# A helical minibinder against a DUF6362 domain-containing protein

The target, a DUF6362 domain-containing protein from Paracoccaceae (possibly a single domain of it): MNVWTPSLVEERLAEAAFVLKRLPEPRRQGYFSTWPAVLHSFGDKVGQEPKPMRVLPSPQAISRMEETLTWTACLEPVDGRIVWMKAHGERWKEICWSAGLHRSAAHQHWQFGLAVIALTLNKRRFNRNLSKQRVIELASGA

The starting binder, 88 residues long: SLERLKEMKAELIEMIERLRASDEHSDDEIDDFIDAALELYPEYKAYLREREARGDSGDEDEARALDEIRMAIREGLRLFAEIRYPVR

In silico complex, binder last:
Amino acid sequence: MNVWTPSLVEERLAEAAFVLKRLPEPRRQGYFSTWPAVLHSFGDKVGQEPKPMRVLPSPQAISRMEETLTWTACLEPVDGRIVWMKAHGERWKEICWSAGLHRSAAHQHWQFGLAVIALTLNKRRFNRNLSKQRVIELASGA
Amino acid sequence: SLERLKEMKAELIEMIERLRASDEHSDDEIDDFIDAALELYPEYKAYLREREARGDSGDEDEARALDEIRMAIREGLRLFAEIRYPVR
């Protein structure tokens, strides 16, 4: 049995956000299958292309990303938004503005969202009347 | 079954197209979409595990259909993430 912690959940969400940014645009699928696959990656000139060669995600990383995207479905919308923005590396100032929350409240929502995901993945039920802090502690003790 | 997966994929694609055509979405519409994506994904994975246990038949039509289903799931999961992400 896997034991999920909020830290492991955070790592997977960050990986998923990273993988998602490196995938082809959604509308290319099925329509533009004839595009030359190597034209852009091999067309860059040696030594001058400063643009870092993007590391293409492995099939395993893509599969993990696909699974991870399903995780936020168990969260209230505000919690999912905060968790997902943080996974994308958004600054707390921007997260707070988007959520309409003070920094400490947004940070607690973030920790709570990670905790709920972790408990859900561990198949642990918890009392919905518990405070966010108690839920966070519960997930960390696992 | 593969035929069931194809039906679920077709429904998911229709939902994706409707959601992308509108800037506003009802809670019910979003819930139906999320439910469709989250129903298809585990059934697709279960089918793949079953196929691997049988040994790959090499059926080209089946492989193509499975790839199309995976692409629809990925597109649906990407759209779900976009709905959750408040930028743009």

The site is largely helical. It centres on the target's stretch from Ser63 to Ala73, where the acidic Glu66 and Glu67 lie beside Leu69 and Thr70, and extends to Leu20, Pro26, Pro77 and Trp84. The binder meets this surface with its second and third helices and the loop that follows them.

All structures here are generated by a model, and all effects on binding are predicted from them rather than measured. Each candidate carries one swap and is compared with the reference, the best design so far, which at first is the starting binder.

## Leucine in place of Glu75

The predicted outcome of leucine in place of Glu75 is a loss of binding. In the reference, this glutamate on the binder's third helix rests against the target's Pro26. With leucine, the binder cannot be placed reliably on the target. A nonpolar side chain would ordinarily suit a proline ring, so that contact does not explain the loss.

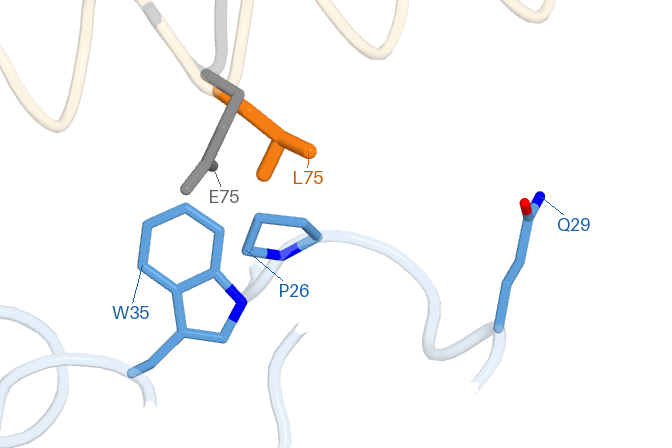
Leucine (orange) in place of the binder's Glu75 (gray), with the target's Pro26, Gln29 and Trp35 in blue. These views use one predicted model apiece and draw its polar contacts as dashes; the text goes by what most predictions agree on, which may be fewer bonds.

## Tyrosine in place of Arg84

Tyrosine in place of Arg84 is expected to make a looser binder than the reference. The arginine, at the end of the third helix, lies against the target's Pro77, whereas the candidate has no well-defined binding mode. A rigid ring may be unable to follow the surface as the flexible arginine does.

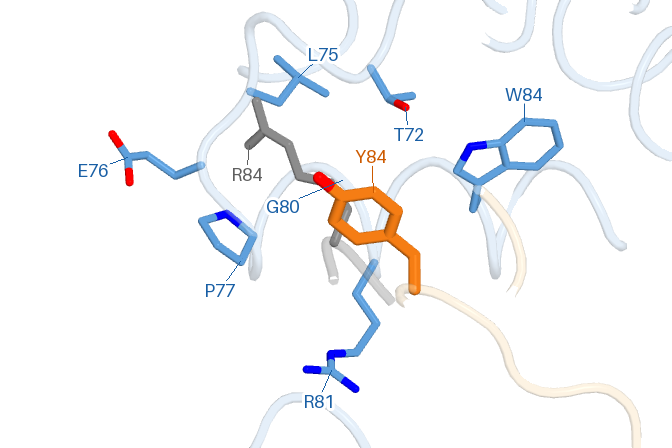
Tyrosine in place of Arg84, with target residues including Glu76, Pro77 and Arg81.

## Threonine in place of Lys45

The candidate with threonine in place of Lys45 is classed as lowering predicted affinity. Lys45, on the binder's second helix, has no steady partner on the target, yet without it the arrangement of the complex becomes uncertain. The cause may be indirect, such as the loss of positive charge near the target's Glu67.

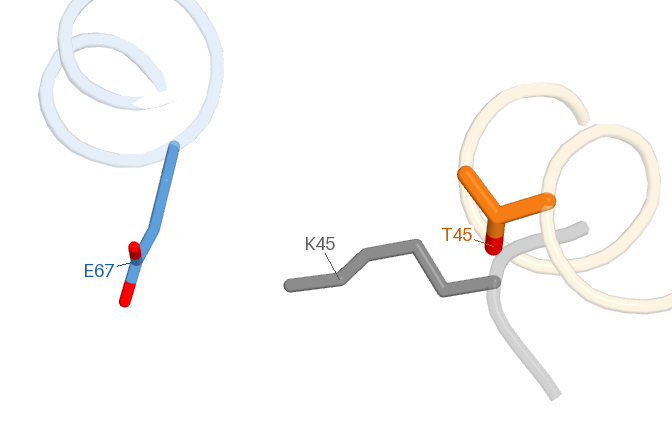
Threonine in place of Lys45, with the target's Glu67.

## Arginine in place of Lys45

Here arginine is examined in place of Lys45, and computed binding is essentially unaffected. Neither side chain holds a lasting contact with the target. Both are long and positively charged, which may be all this position needs. With nothing gained, the reference keeps its lysine.

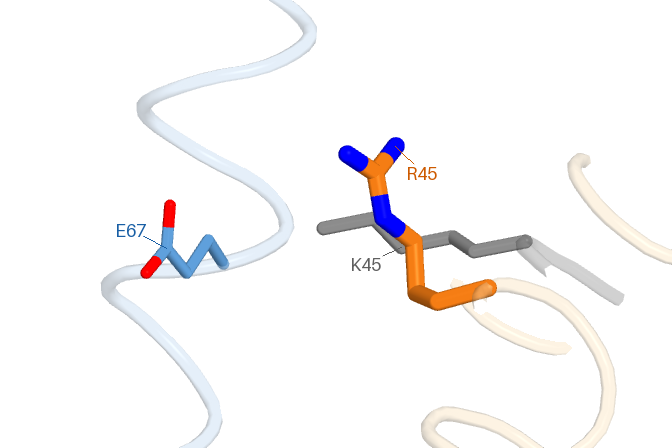
Arginine in place of Lys45, with the target's Glu67.

## Arginine in place of Glu75

With arginine in place of Glu75, the complex is predicted to be less stable. The glutamate's contact with the target's Pro26 gives way to an unresolved interface. Since leucine and arginine both fall short, the negative charge may matter, although no salt bridge to the target supports that reading.

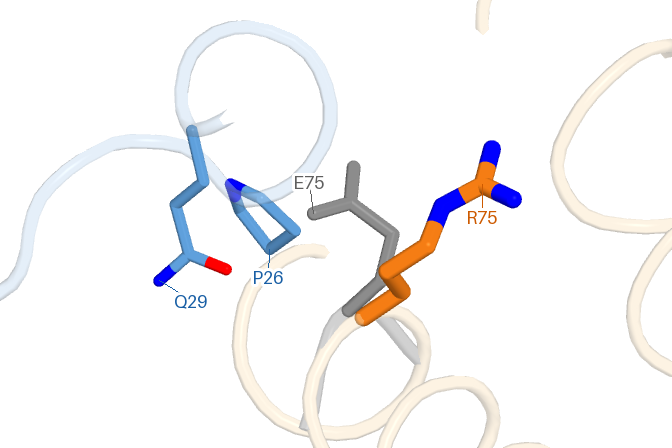
Arginine in place of Glu75, with the target's Pro26 and Gln29.

## Asparagine in place of Leu38

The candidate with asparagine in place of Leu38 is predicted to bind far more weakly than the reference. Leu38 reaches from the second helix to the target's Thr70, and no dependable docking emerges with asparagine. Its shorter, polar side chain probably gives up nonpolar packing and is costly to remove from water.

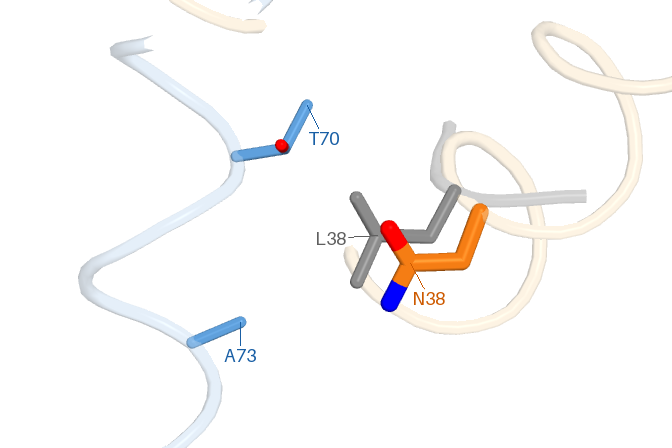
Asparagine in place of Leu38, laid onto the reference's pose, with the target's Thr70 and Ala73.

## Aspartate in place of Lys45

The outcome of aspartate in place of Lys45 is a loss of modelled binding. There is no steady lysine contact to lose, but the binder's placement again becomes doubtful. Lysine and arginine serve here while threonine and aspartate do not, which suggests a longer-range attraction to the target's Glu67. The weaker helix-forming tendency of threonine and aspartate fits equally well.

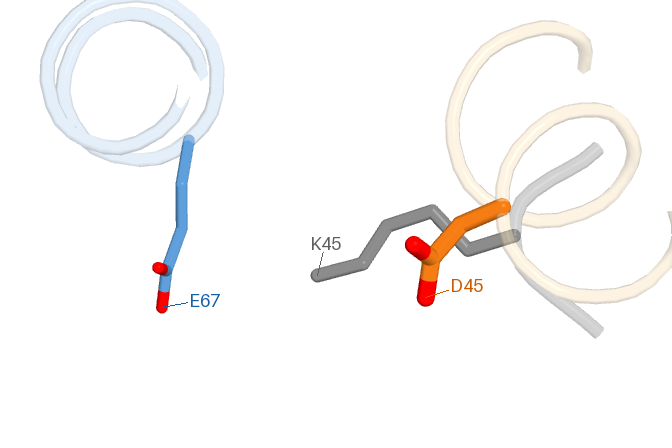
Aspartate in place of Lys45, with the target's Glu67.

## Isoleucine in place of Ala81

Isoleucine in place of Ala81 is expected to make a much tighter binder. From the third helix, alanine reaches only the target's Trp84. Isoleucine keeps that contact and also meets Leu69, apparently filling hydrophobic space that a methyl group leaves open.

Elsewhere, the binder's Tyr85 gains hydrogen bonds to the target's backbone at Thr72 and Leu75, while the binder's Arg78 loses touch with the target's Pro26. This candidate becomes the reference, and Ile81 is carried forward.

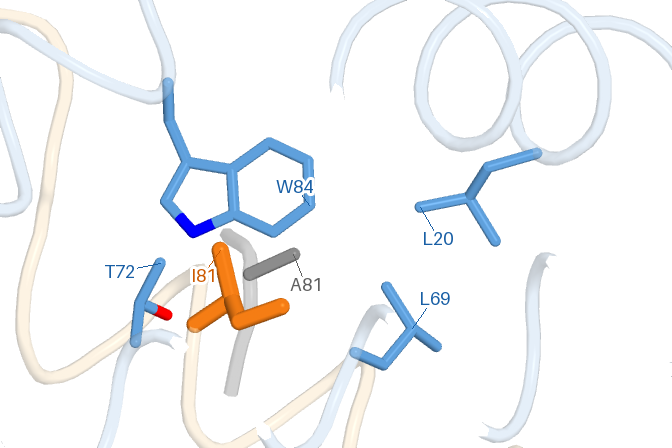
Isoleucine in place of Ala81, with the target's Leu20, Leu69, Thr72 and Trp84.

## Phenylalanine in place of Tyr85

Here phenylalanine is examined in place of Tyr85, and predicted binding is enhanced. The tyrosine, in the loop after the third helix, hydrogen-bonds to the target's backbone at Thr72 and Leu75 and lies against Pro77, Gly80, Arg81 and Trp84. Phenylalanine gives up those bonds and the Trp84 contact. The binder shifts, and the ring settles among the target's Thr72, Pro77, Gly80 and Arg81.

The hydroxyl's bonds may not have repaid the cost of burying it, or may have held the ring in a less comfortable position. The new reference carries both Ile81 and Phe85.

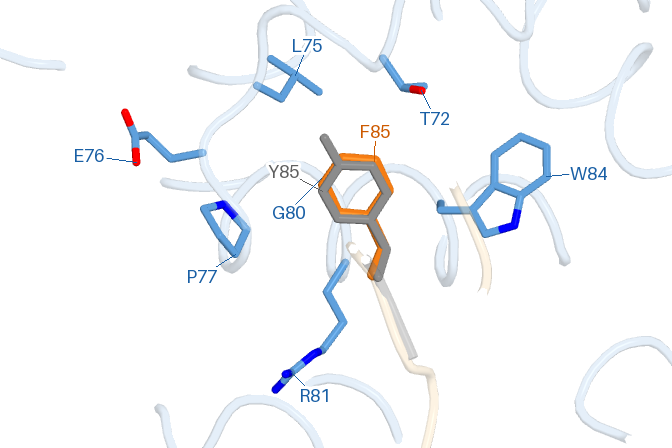
Phenylalanine in place of Tyr85, with target residues including Thr72, Leu75, Pro77, Gly80, Arg81 and Trp84.

## Valine in place of Arg84

With valine in place of Arg84, the modelled complex is far less stable. The arginine leans on the target's Pro77, but the valine candidate finds no convincing fit. Valine is short and branched and tyrosine is bulky and rigid, so both results suggest a need for a long, flexible side chain.

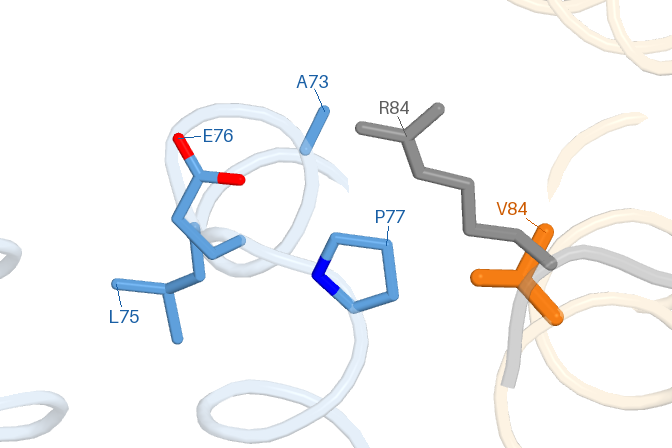
Valine in place of Arg84, with the target's Ala73, Leu75, Glu76 and Pro77.

## Serine in place of Phe85

The candidate with serine in place of Phe85 is computed to bind much more weakly than the reference. Serine is too small to cover the target's Thr72, Pro77, Gly80 and Arg81 as the ring does, and the binder's position is left undetermined. The aromatic bulk shared by tyrosine and phenylalanine seems to count for more than a hydroxyl.

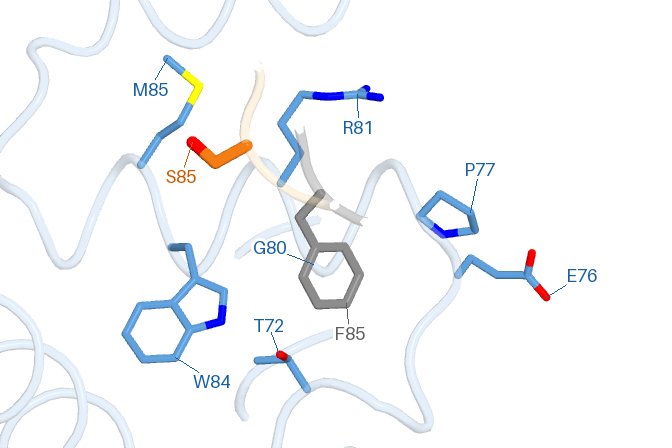
Serine in place of Phe85, with target residues including Thr72, Pro77, Gly80 and Arg81.

## Proline in place of Ile81

The predicted outcome of proline in place of Ile81 is a large loss of binding. Isoleucine spans the target's Leu69 and Trp84, whereas proline yields no trustworthy complex. Lacking a backbone amide hydrogen, proline probably distorts the third helix as well as giving up hydrophobic reach.

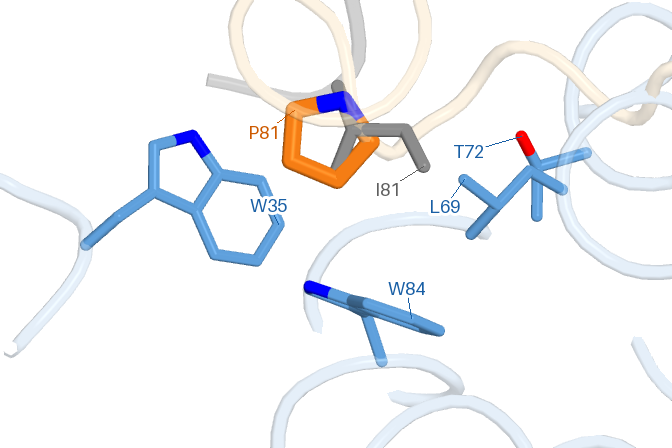
Proline in place of Ile81, laid onto the reference's pose, with the target's Trp35, Leu69, Thr72 and Trp84.

## Phenylalanine in place of Arg74

Phenylalanine in place of Arg74 is expected to make a far looser binder. This third-helix arginine runs along the target's Leu23 and Met65 and forms a salt bridge with Glu66. Phenylalanine instead touches the target's Leu20, Trp35, Met65 and Leu69, and the binder moves, bringing its Glu75 against the target's Phe32. The new hydrophobic packing apparently cannot make up for the lost charge pairing and the altered fit.

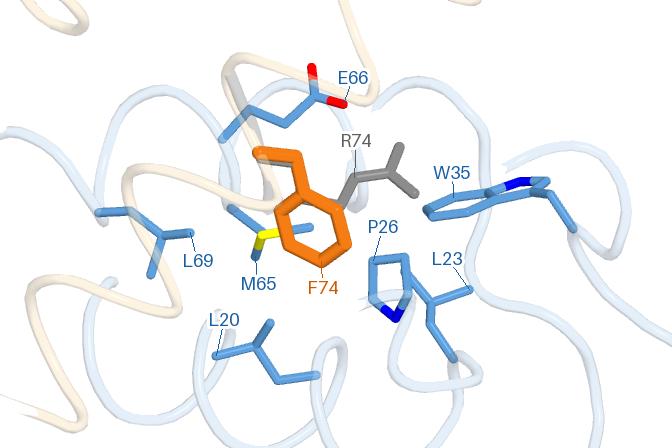
Phenylalanine in place of Arg74, with target residues including Leu20, Leu23, Trp35, Met65, Glu66 and Leu69.

## Serine in place of Leu38

The candidate with serine in place of Leu38 is classed as sharply lowering predicted affinity. Leucine sits against the target's Thr70, while serine only grazes Ala73 in a repositioned complex. Together with the asparagine result, this points to a need for nonpolar bulk here.

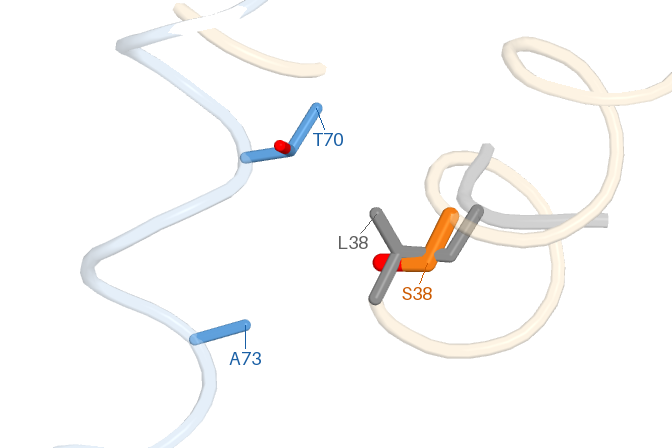
Serine in place of Leu38, with the target's Thr70 and Ala73.

## Glutamate in place of Ser22

Here glutamate is examined in place of Ser22, and modelled binding is about the same. The binder shifts on the target, but neither side chain at this loop position makes a persistent contact with it. The added charge is probably too far from the site to matter, and the swap is not kept.

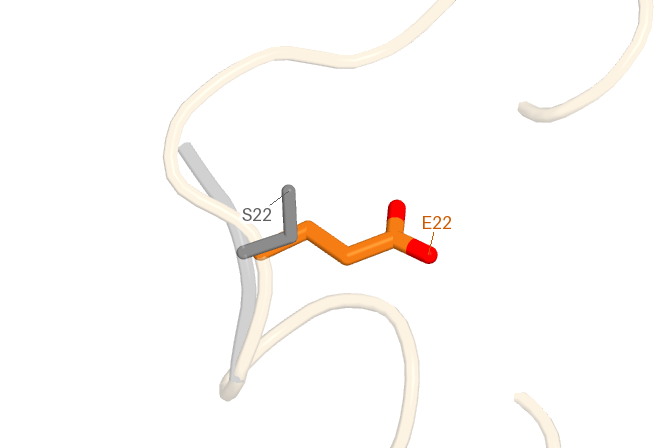
Glutamate in place of Ser22, with no target residue close enough to be drawn.

## Proline in place of Tyr41

With proline in place of Tyr41, the complex is predicted to be much less stable. The tyrosine lies across the target's Glu67 and Thr70, and with proline no clear binding geometry remains. Proline removes the ring and probably disrupts the second helix, effects that this swap cannot separate.

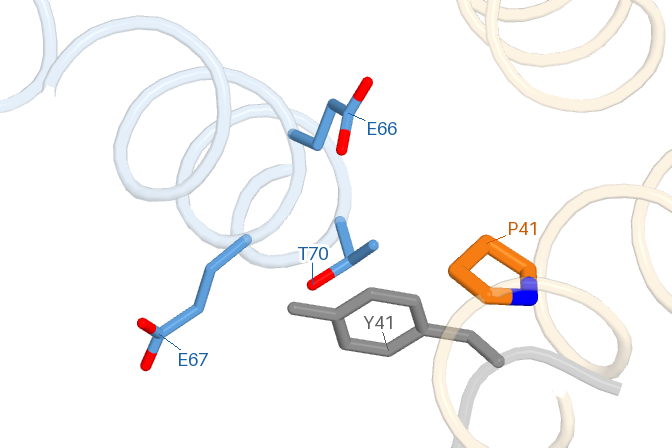
Proline in place of Tyr41, with the target's Glu66, Glu67 and Thr70.

## The resulting design

The best design overall has isoleucine in place of Ala81 and phenylalanine in place of Tyr85. It is predicted to bind far better than the starting binder, and its interface is modelled with confidence.

Its sequence: SLERLKEMKAELIEMIERLRASDEHSDDEIDDFIDAALELYPEYKAYLREREARGDSGDEDEARALDEIRMAIREGLRLFIEIRFPVR

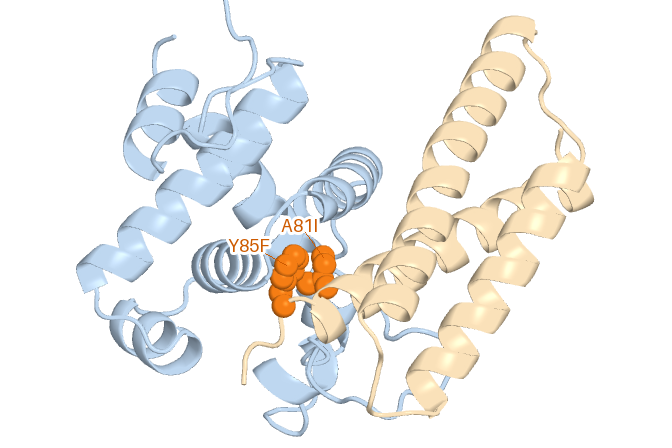
The whole final complex, with the target in pale blue, the binder in pale orange, and the binder's Ile81 and Phe85 side chains as orange spheres.

## What this target wants from a binder

The predictions favor nonpolar anchors near the end of the binder's third helix. Position 81 does best with an aliphatic side chain large enough to reach both Leu69 and Trp84 of the target. Position 85 calls for an aromatic ring beside the target's Pro77 and Gly80, with phenylalanine preferred to tyrosine. On the second helix, the predictions favor keeping Leu38 and Tyr41 over the target's Thr70.

They also favor retaining the binder's charged residues: Arg74 for its salt bridge with the target's Glu66, the long Arg84 against the target's Pro77, glutamate at position 75, and lysine or arginine at position 45. Direct contacts do not explain the last two preferences.

The binder's Ile34, Arg70, Leu77, Arg78 and Phe80 also line the final interface, and its backbone at Pro86 and Val87 hydrogen-bonds to the target's Arg81 and Ser98, respectively. No swap tests these positions.

The predictions disfavor proline at the helical positions 41 and 81, small polar residues at 38 and 85, and trading the salt bridge at 74 for aromatic packing.